A tyrosine with two other tyrosines nearby marks the strands of this site on a type II toxin-antitoxin HicB family antitoxin from Ignavibacteriota. Acidic loops and a short helical stretch complete the surface. The binder was a 112-residue nanobody, numbered sequentially along its chain rather than by an antibody scheme. All structures and binding outcomes here were computed, not measured.

The target, which may be one domain of the protein: MEAHLEIRIPVVVFKDEDDDIWYAYSPVLEITGYGENEDEAKASFEIVLQETIEYMVTHDTLEAELRRLGWKKAKGRQTPPAMETLLKKDEGLRRMMATQHSLSYRPVPVIQ

The starting nanobody: EVQLVESGGGLVQAGGSLRLSCVASGIEDLSFFAAWYRQPPGNERDWVATIFGETTKYADSVKGRFTVSRDNAKNTLYLQMNSLEPEDTATYYCWDKARKIWGQGTLVTVSS

In silico complex, binder last:
């Protein structure tokens, strides 16, 4: 782990008014966690993220899945799509971001 | 404009299977923040399943019998319902959670 570059992904955390459940979602990976509170949703997200990345690495599907999700590879480095780019194309994402939410960026150490 | 149209409902005997479809129009290649709900005759609408990116969540009453999935190329959400029981009789609705748009519903009747 010591030699690879850190890649950060956006994570949007919000409470859905309709089902009263907290969600933690990364649009660049289409990964979602959920729980009865913010901390549970974040913990759920971390588990799903780790399992998803591990699966794609061990089954050698990482590059194909990232390309499908709009990531670009240059000089051996993967770069996620910018949130601004996703927001321009996705009305549903824009509406979700218009509700009360928090946005943070978190590292994904196995993606370069 | 986003429109949701459900199909695939009908009459089926207990133990049978149905696959419901929900077609979303007016959406480019976007992530869905979506759910299935159902309204049994004379009752309130109940949550059935949610899909966020690659993550799915199910109500306890349908877990193991129902599977939600998405075909992004067709902008279509599916609900595969197996081992149907008379208690699954309801009008099933597709819900776009980000845009807060309901479909018109499709009736499922499970006979004993």
């Amino acid at each position: 782990m010591e030699a690879h570059l850190e890649i950060r992904i956006p994570v949007v955390v919000f409470k859905d008014e309709d089902d009263d459940i907290w969600y933690a979602y990364s649009p660049v990976l289409e990964i979602t966690g959920y729980g009865e509170n913010e901390d549970e949703a974040k913990a759920s997200f971390e588990i799903v993220l780790q399992e998803t990345i591990e699966y794609m690495v061990t089954h050698d599907t990482l590059e194909a899945e990232l390309r499908r999700l709009g990531w670009k590879k240059a000089k051996g480095r993967q770069t996620p799509p910018a949130m601004e780019t996703l927001l321009k194309k996705d009305e549903g994402l824009r509406r979700m971001m218009a509700t009360q939410h928090s946005l943070s960026y978190r590292p994904v150490p196995v993606i370069q | 404009e986003v429109q949701l149209v459900e199909s695939g409902g009908g009459l089926v005997q207990a133990g049978g299977s149905l696959r419901l479809s929900c077609v979303a129009s007016g959406i480019e290649d976007l992530s869905f923040f979506a759910a299935w709900y159902r309204q049994p005759p004379g009752n309130e609408r109940d949550w059935v399943a949610t899909i966020f990116g690659e993550t799915t969540k199910y109500a306890d009453s349908v877990k193991g019998r129902f599977t939600v999935s998405r075909d992004n190329a067709k902008n279509t959400l599916y609900l595969q319902m197996n081992s149907l029981e008379p208690e699954d009789t309801a009008t099933y609705y597709c819900w776009d959670k980000a845009r807060k748009i309901w479909g018109q519903g499709t009736l499922v009747t499970v006979s004993s």

Every change was made in the binder, and each variant was compared with the parent sequence, meaning the best design up to that point.

Once K57R was introduced in CDR2, the nanobody became a tighter binder in the prediction. The starting design could not be placed reliably, so there were no lysine contacts to compare. The arginine formed a salt bridge with target D19, hydrogen-bonded to Y23 and lay against I21 and Y34. Its flat guanidinium group probably suited a spot where an acid adjoins aromatic rings. The change was kept.

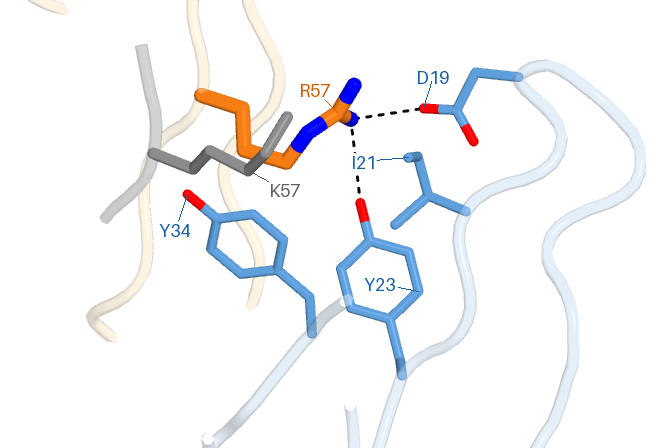
K57R beside target D19, I21, Y23 and Y34, with the old side chain in gray, the new one in orange and target residues in blue. Each close-up shows one of several predicted models, with close polar atoms joined by dashes; the discussion ignores those that don't recur across predictions.

The predicted affinity of the F52L variant, also in CDR2, came out ahead. Leucine gave up phenylalanine's contact with target M96 but still touched F14, Y23, Y25 and T32, and kept the backbone hydrogen bond to T32. Binder F32 now reached target G92, while binder E54 paired with target R68, though it also approached the like-charged E30. Perhaps the smaller side chain let the loops settle better. This became the parent sequence.

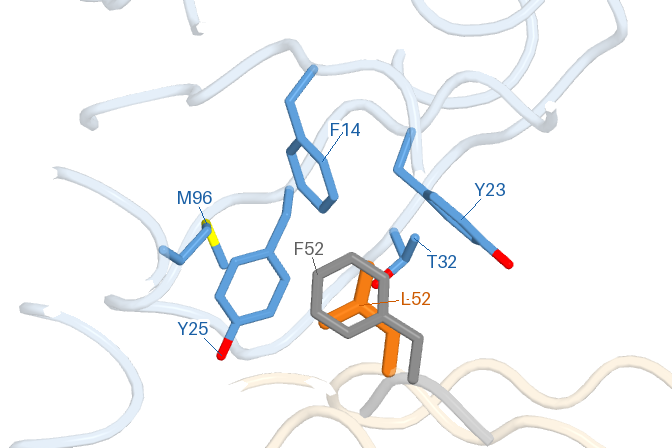
F52L among target F14, Y23, Y25, T32 and M96.

Carrying G53V, the binder was essentially unchanged in predicted binding. Glycine had only grazed target Y25, E30 and T32. Valine rested against Y25, but binder L52 lost that same ring and its backbone bond to T32. This looked like one contact traded for another, and glycine stayed.

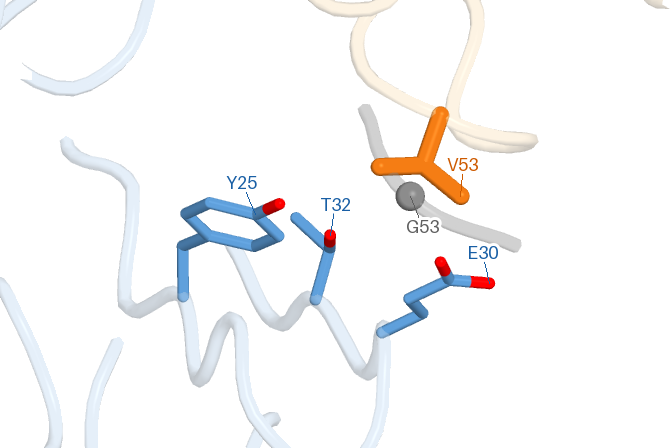
G53V near target Y25, E30 and T32.

The R57L variant was predicted to associate less readily than the parent sequence. Leucine preserved the packing against target I21, Y23 and Y34, but could supply neither the salt bridge to D19 nor the hydrogen bond to Y23. Binder L52 also slipped off target F14. Packing alone was apparently not enough at position 57.

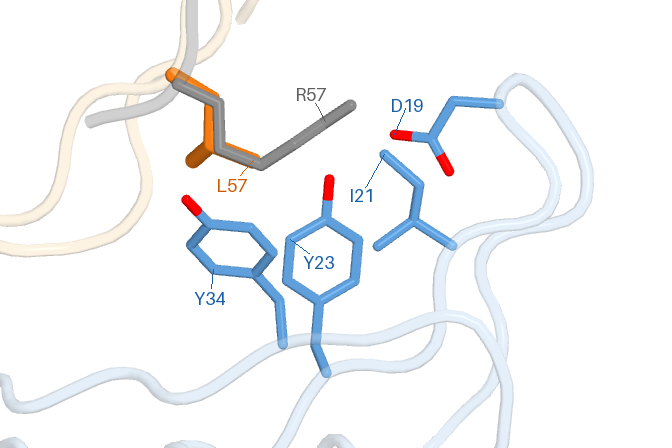
R57L with target D19, I21, Y23 and Y34.

With F32L in CDR1, the modelled binder was neither tighter nor weaker. Phenylalanine had spanned target Y25 on the strand and G92, L93 and M96 on the helix, and leucine held all but G92. An aromatic ring therefore seemed dispensable here, but with nothing gained, F32 remained.

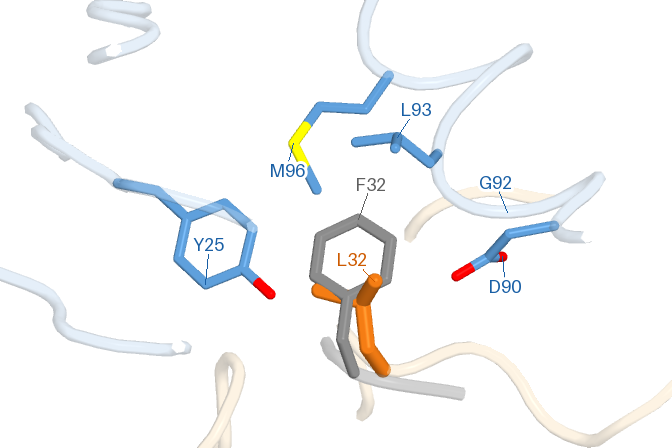
F32L amid target Y25, G92, L93 and M96.

For L52F with G53N, the computed affinity fell behind that of the parent sequence. The restored phenylalanine regained target M96 but lost the backbone bond to T32, while asparagine lay on Y25 and hydrogen-bonded to the E30 backbone. Binder R57 lost its hold on target Y23, and binder E54 its salt bridge. The result agreed with the earlier preference for leucine, though asparagine's share could not be separated.

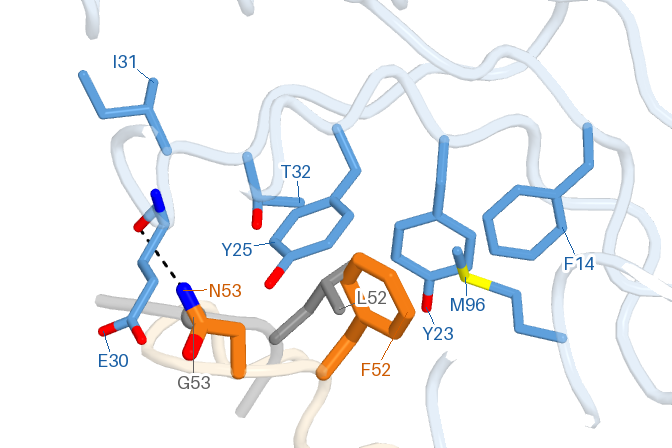
L52F and G53N near target F14, Y23, Y25, E30, T32 and M96.

Bearing D29L and L52P, the binder was impaired in predicted binding. Position 29 made no lasting contact before or after. The nanobody adopted a different pose, with proline against target I21 and Y34, away from leucine's former partners. Proline restricts the backbone and lacks an amide hydrogen, so it may have distorted CDR2, but it was not tested alone.

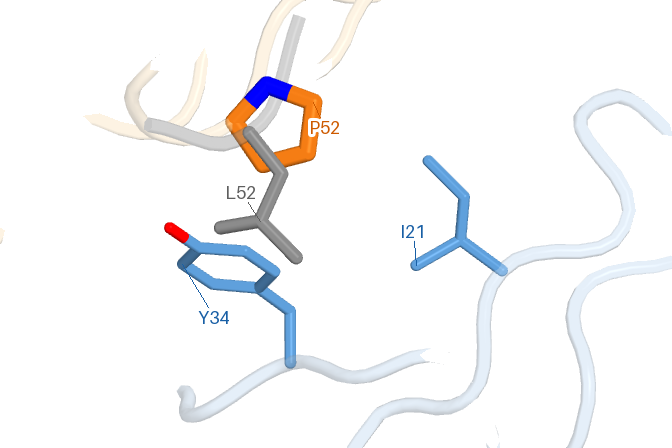
L52P near target I21 and Y34, with the old binder laid onto the new pose.

The variant combining L30S and F33V in CDR1 was expected to associate far less readily. Binder F33 had packed against target F14, D16 and Y23, whereas valine merely brushed F14. Serine, replacing a leucine with no steady partner, hydrogen-bonded to target E30, and binder D29 and S31 found hydrogen bonds too. Binder F32, however, came away from target Y25, G92 and L93. The new polar contacts apparently could not repay the lost packing.

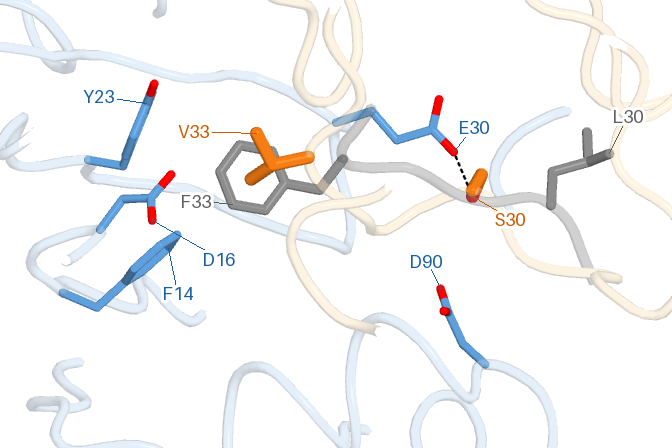
F33V and L30S with target F14, D16, Y23 and E30.

Once L52P and A98G were introduced together, the nanobody became a far weaker binder in the prediction. Leucine had covered the target's strand aromatics, and A98, in CDR3, had touched target G92. The variant had no dependable pose, so its contacts could not explain the loss, although proline at 52 had again accompanied a setback.

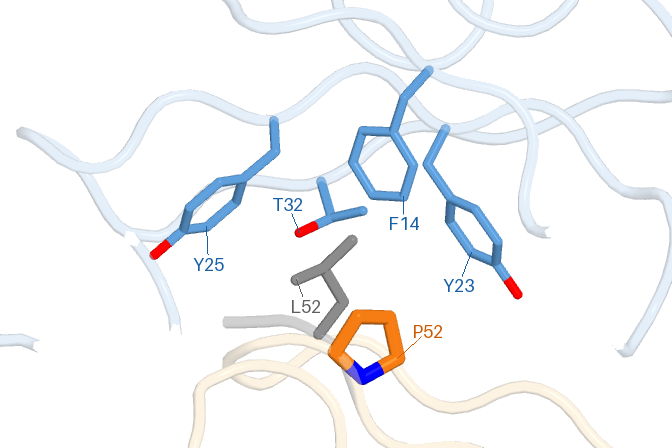
L52P with target F14, Y23, Y25 and T32.

The modelled affinity of the variant with G53K and A98L surpassed that of the parent sequence. Where glycine had offered almost nothing, lysine lay along target Y25 and formed a salt bridge with E30. Leucine extended alanine's contact with G92 to R95 and M96 of the target helix. Binder L52 lost target F14 and its backbone bond, and binder E54 its salt bridge. Either the new charge pair or the wider helix coverage could have outweighed those losses, and both changes were carried forward.

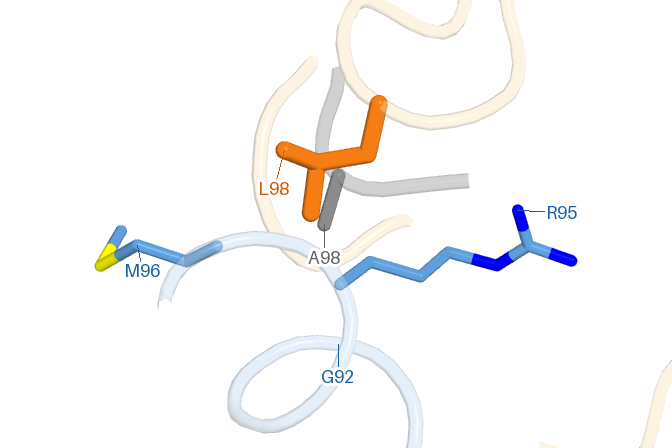
A98L against target G92, R95 and M96.

With F32M and L52I, predicted binding was severely impaired. Methionine kept target Y25 and M96 but lost phenylalanine's contacts with D90, G92 and L93. Isoleucine kept Y23 and T32 but no longer reached Y25. Both replacements were hydrophobic, which suggested that shape mattered too, although the blame could not be divided.

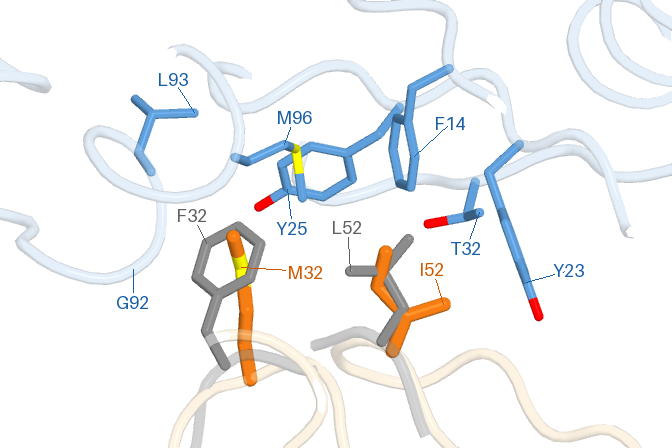
F32M and L52I among target Y23, Y25, T32, G92, L93 and M96.

The variant carrying K53R and R99K was predicted to associate more readily than the parent sequence. Arginine at 53 kept lysine's contacts, hydrogen-bonded to target Y25 and formed salt bridges with D90 as well as E30. At 99, lysine still packed against target R95, giving up a salt bridge to E91 but also a close approach of like charges with R95. Wider pairing at 53 and less repulsion at 99 were both plausible causes. The pair was kept.

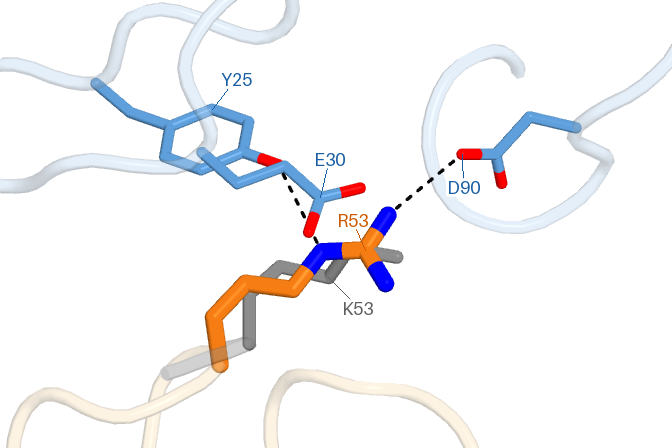
K53R with target Y25, E30 and D90.

After F33V and T55D, the modelled binder was much weaker. Binder F33 had rested on target F14 and Y23, and T55 on target T32 and Y34, but this variant could not be placed with confidence. Removing a ring and adding an acid near an already acidic surface might each have hurt.

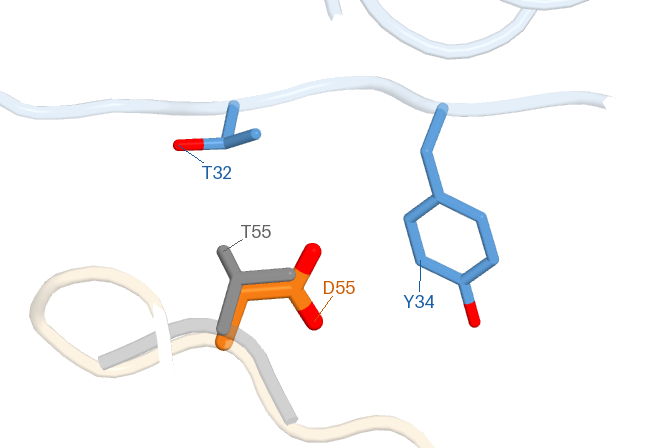
T55D near target T32 and Y34, with the variant laid onto the earlier design's pose.

For F32A with L98D, predicted affinity came out far behind. Alanine held none of phenylalanine's contacts with target Y25, G92, L93 and M96. Aspartate still touched R95 but formed no salt bridge with it, and lost G92 and M96. Together the changes stripped most of the hydrophobic cover from the target helix, the likeliest cause of the drop.

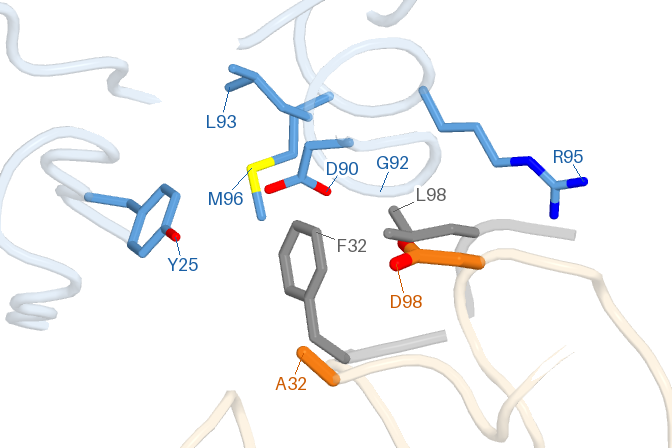
F32A and L98D facing target Y25, G92, L93, R95 and M96.

Carrying T50N and R53F, the binder was poorer in computed binding. Threonine had scarcely met the target, whereas asparagine hydrogen-bonded to its D16, D19 and Y23. Phenylalanine kept the packing on Y25 and E30 but lost arginine's hydrogen bond and salt bridges, and binder R57 lost its bond to target Y23. The added hydrogen bonds seemed a poor exchange for the charge pairs.

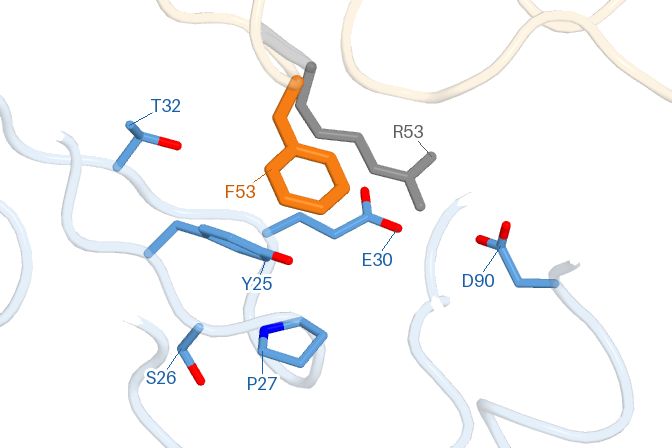
R53F near target Y25, E30 and D90.

The variant with F33W and K100P was expected to associate less readily. Tryptophan kept target F14 and Y23 and added D16, while proline lost lysine's faint contact with D18. In CDR3, binder L98 and K99 gained backbone hydrogen bonds to target R95, though K99 stopped packing against it. These contacts did not readily explain the decline.

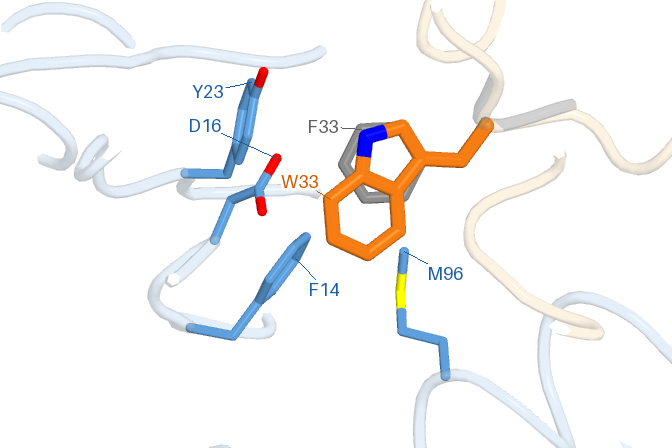
F33W with target F14, D16, Y23 and M96.

Once R53N was introduced, the predicted binding weakened. Asparagine still hydrogen-bonded to target Y25 and touched E30, but the packing on Y25 and the salt bridges to E30 and D90 were gone. As a lone change, it showed that the arginine itself contributed, probably through both reach and charge.

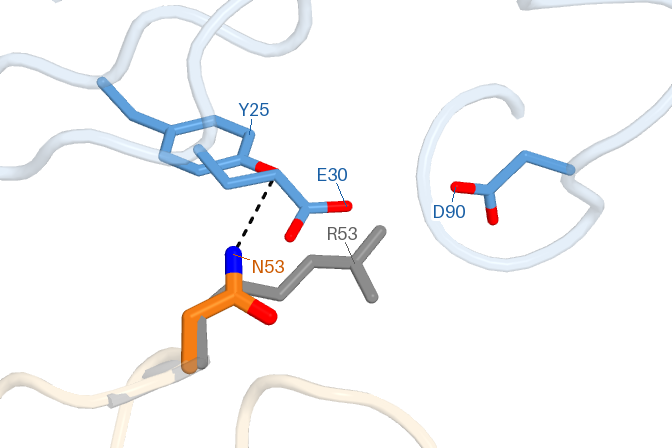
R53N beside target Y25, E30 and D90.

The computed affinity of the R57Y variant came out far behind that of the parent sequence. Tyrosine packed on target I21 and Y34 but lost the D19 salt bridge and all contact with Y23. New contacts from binder F33, Y37 and W47 to the target's D16 to D19 stretch did not compensate. Leucine had at least stayed on Y23, which may explain its smaller penalty.

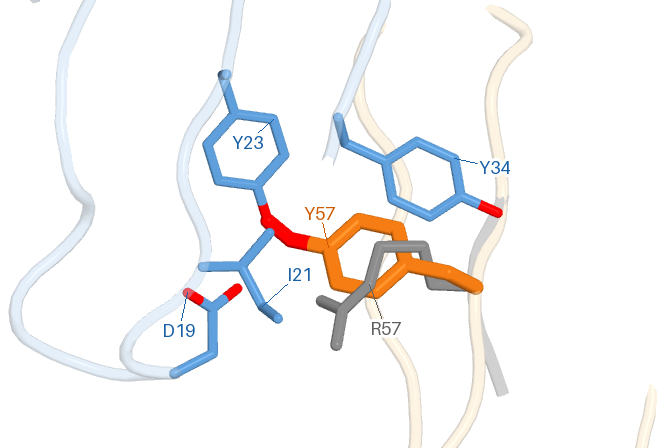
R57Y with target D19, I21, Y23 and Y34.

The best design overall was the one reached with K53R and R99K. It differed from the start by F52L, G53R, K57R, A98L and R99K, had a confidently modelled interface and was predicted to bind far better.

Its sequence: EVQLVESGGGLVQAGGSLRLSCVASGIEDLSFFAAWYRQPPGNERDWVATILRETTRYADSVKGRFTVSRDNAKNTLYLQMNSLEPEDTATYYCWDKLKKIWGQGTLVTVSS

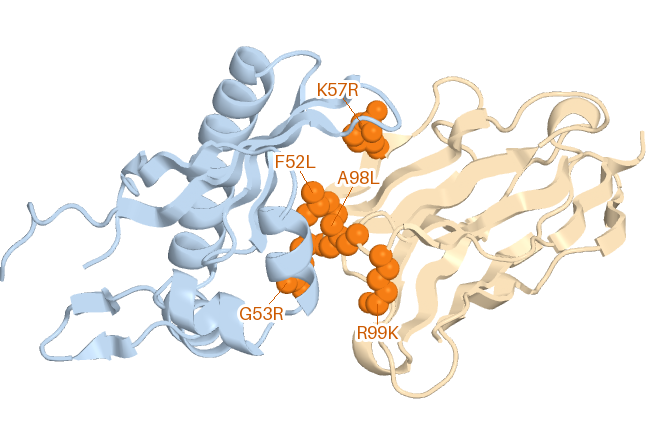
The final complex, with the target in pale blue, the binder in pale orange and side chains that differ from the start as orange spheres.

For this target, the predictions favored hydrophobic packing across the strands and helix, flanked by long basic side chains reaching the acids. Arginine was preferred at binder position 57, engaging target D19 and Y23, and at 53, joining Y25 to E30 and D90. Binder K97 also paired with target D16 and D18, and W95 hydrogen-bonded to D18, though neither was varied. Leucine suited 52, against target Y23 and Y25. The best design used phenylalanine at 33 on target F14 and Y23, threonine at 55 on T32 and Y34, and L98 and K99 along the helix, while phenylalanine or leucine served at 32.

The clearest things to avoid were uncharged replacements for either arginine and a return to phenylalanine at 52. Proline or isoleucine at 52, valine or tryptophan at 33, alanine or methionine at 32, and aspartate at 55 or 98 also accompanied weaker predicted binding, but only in paired changes, so those warnings were less certain.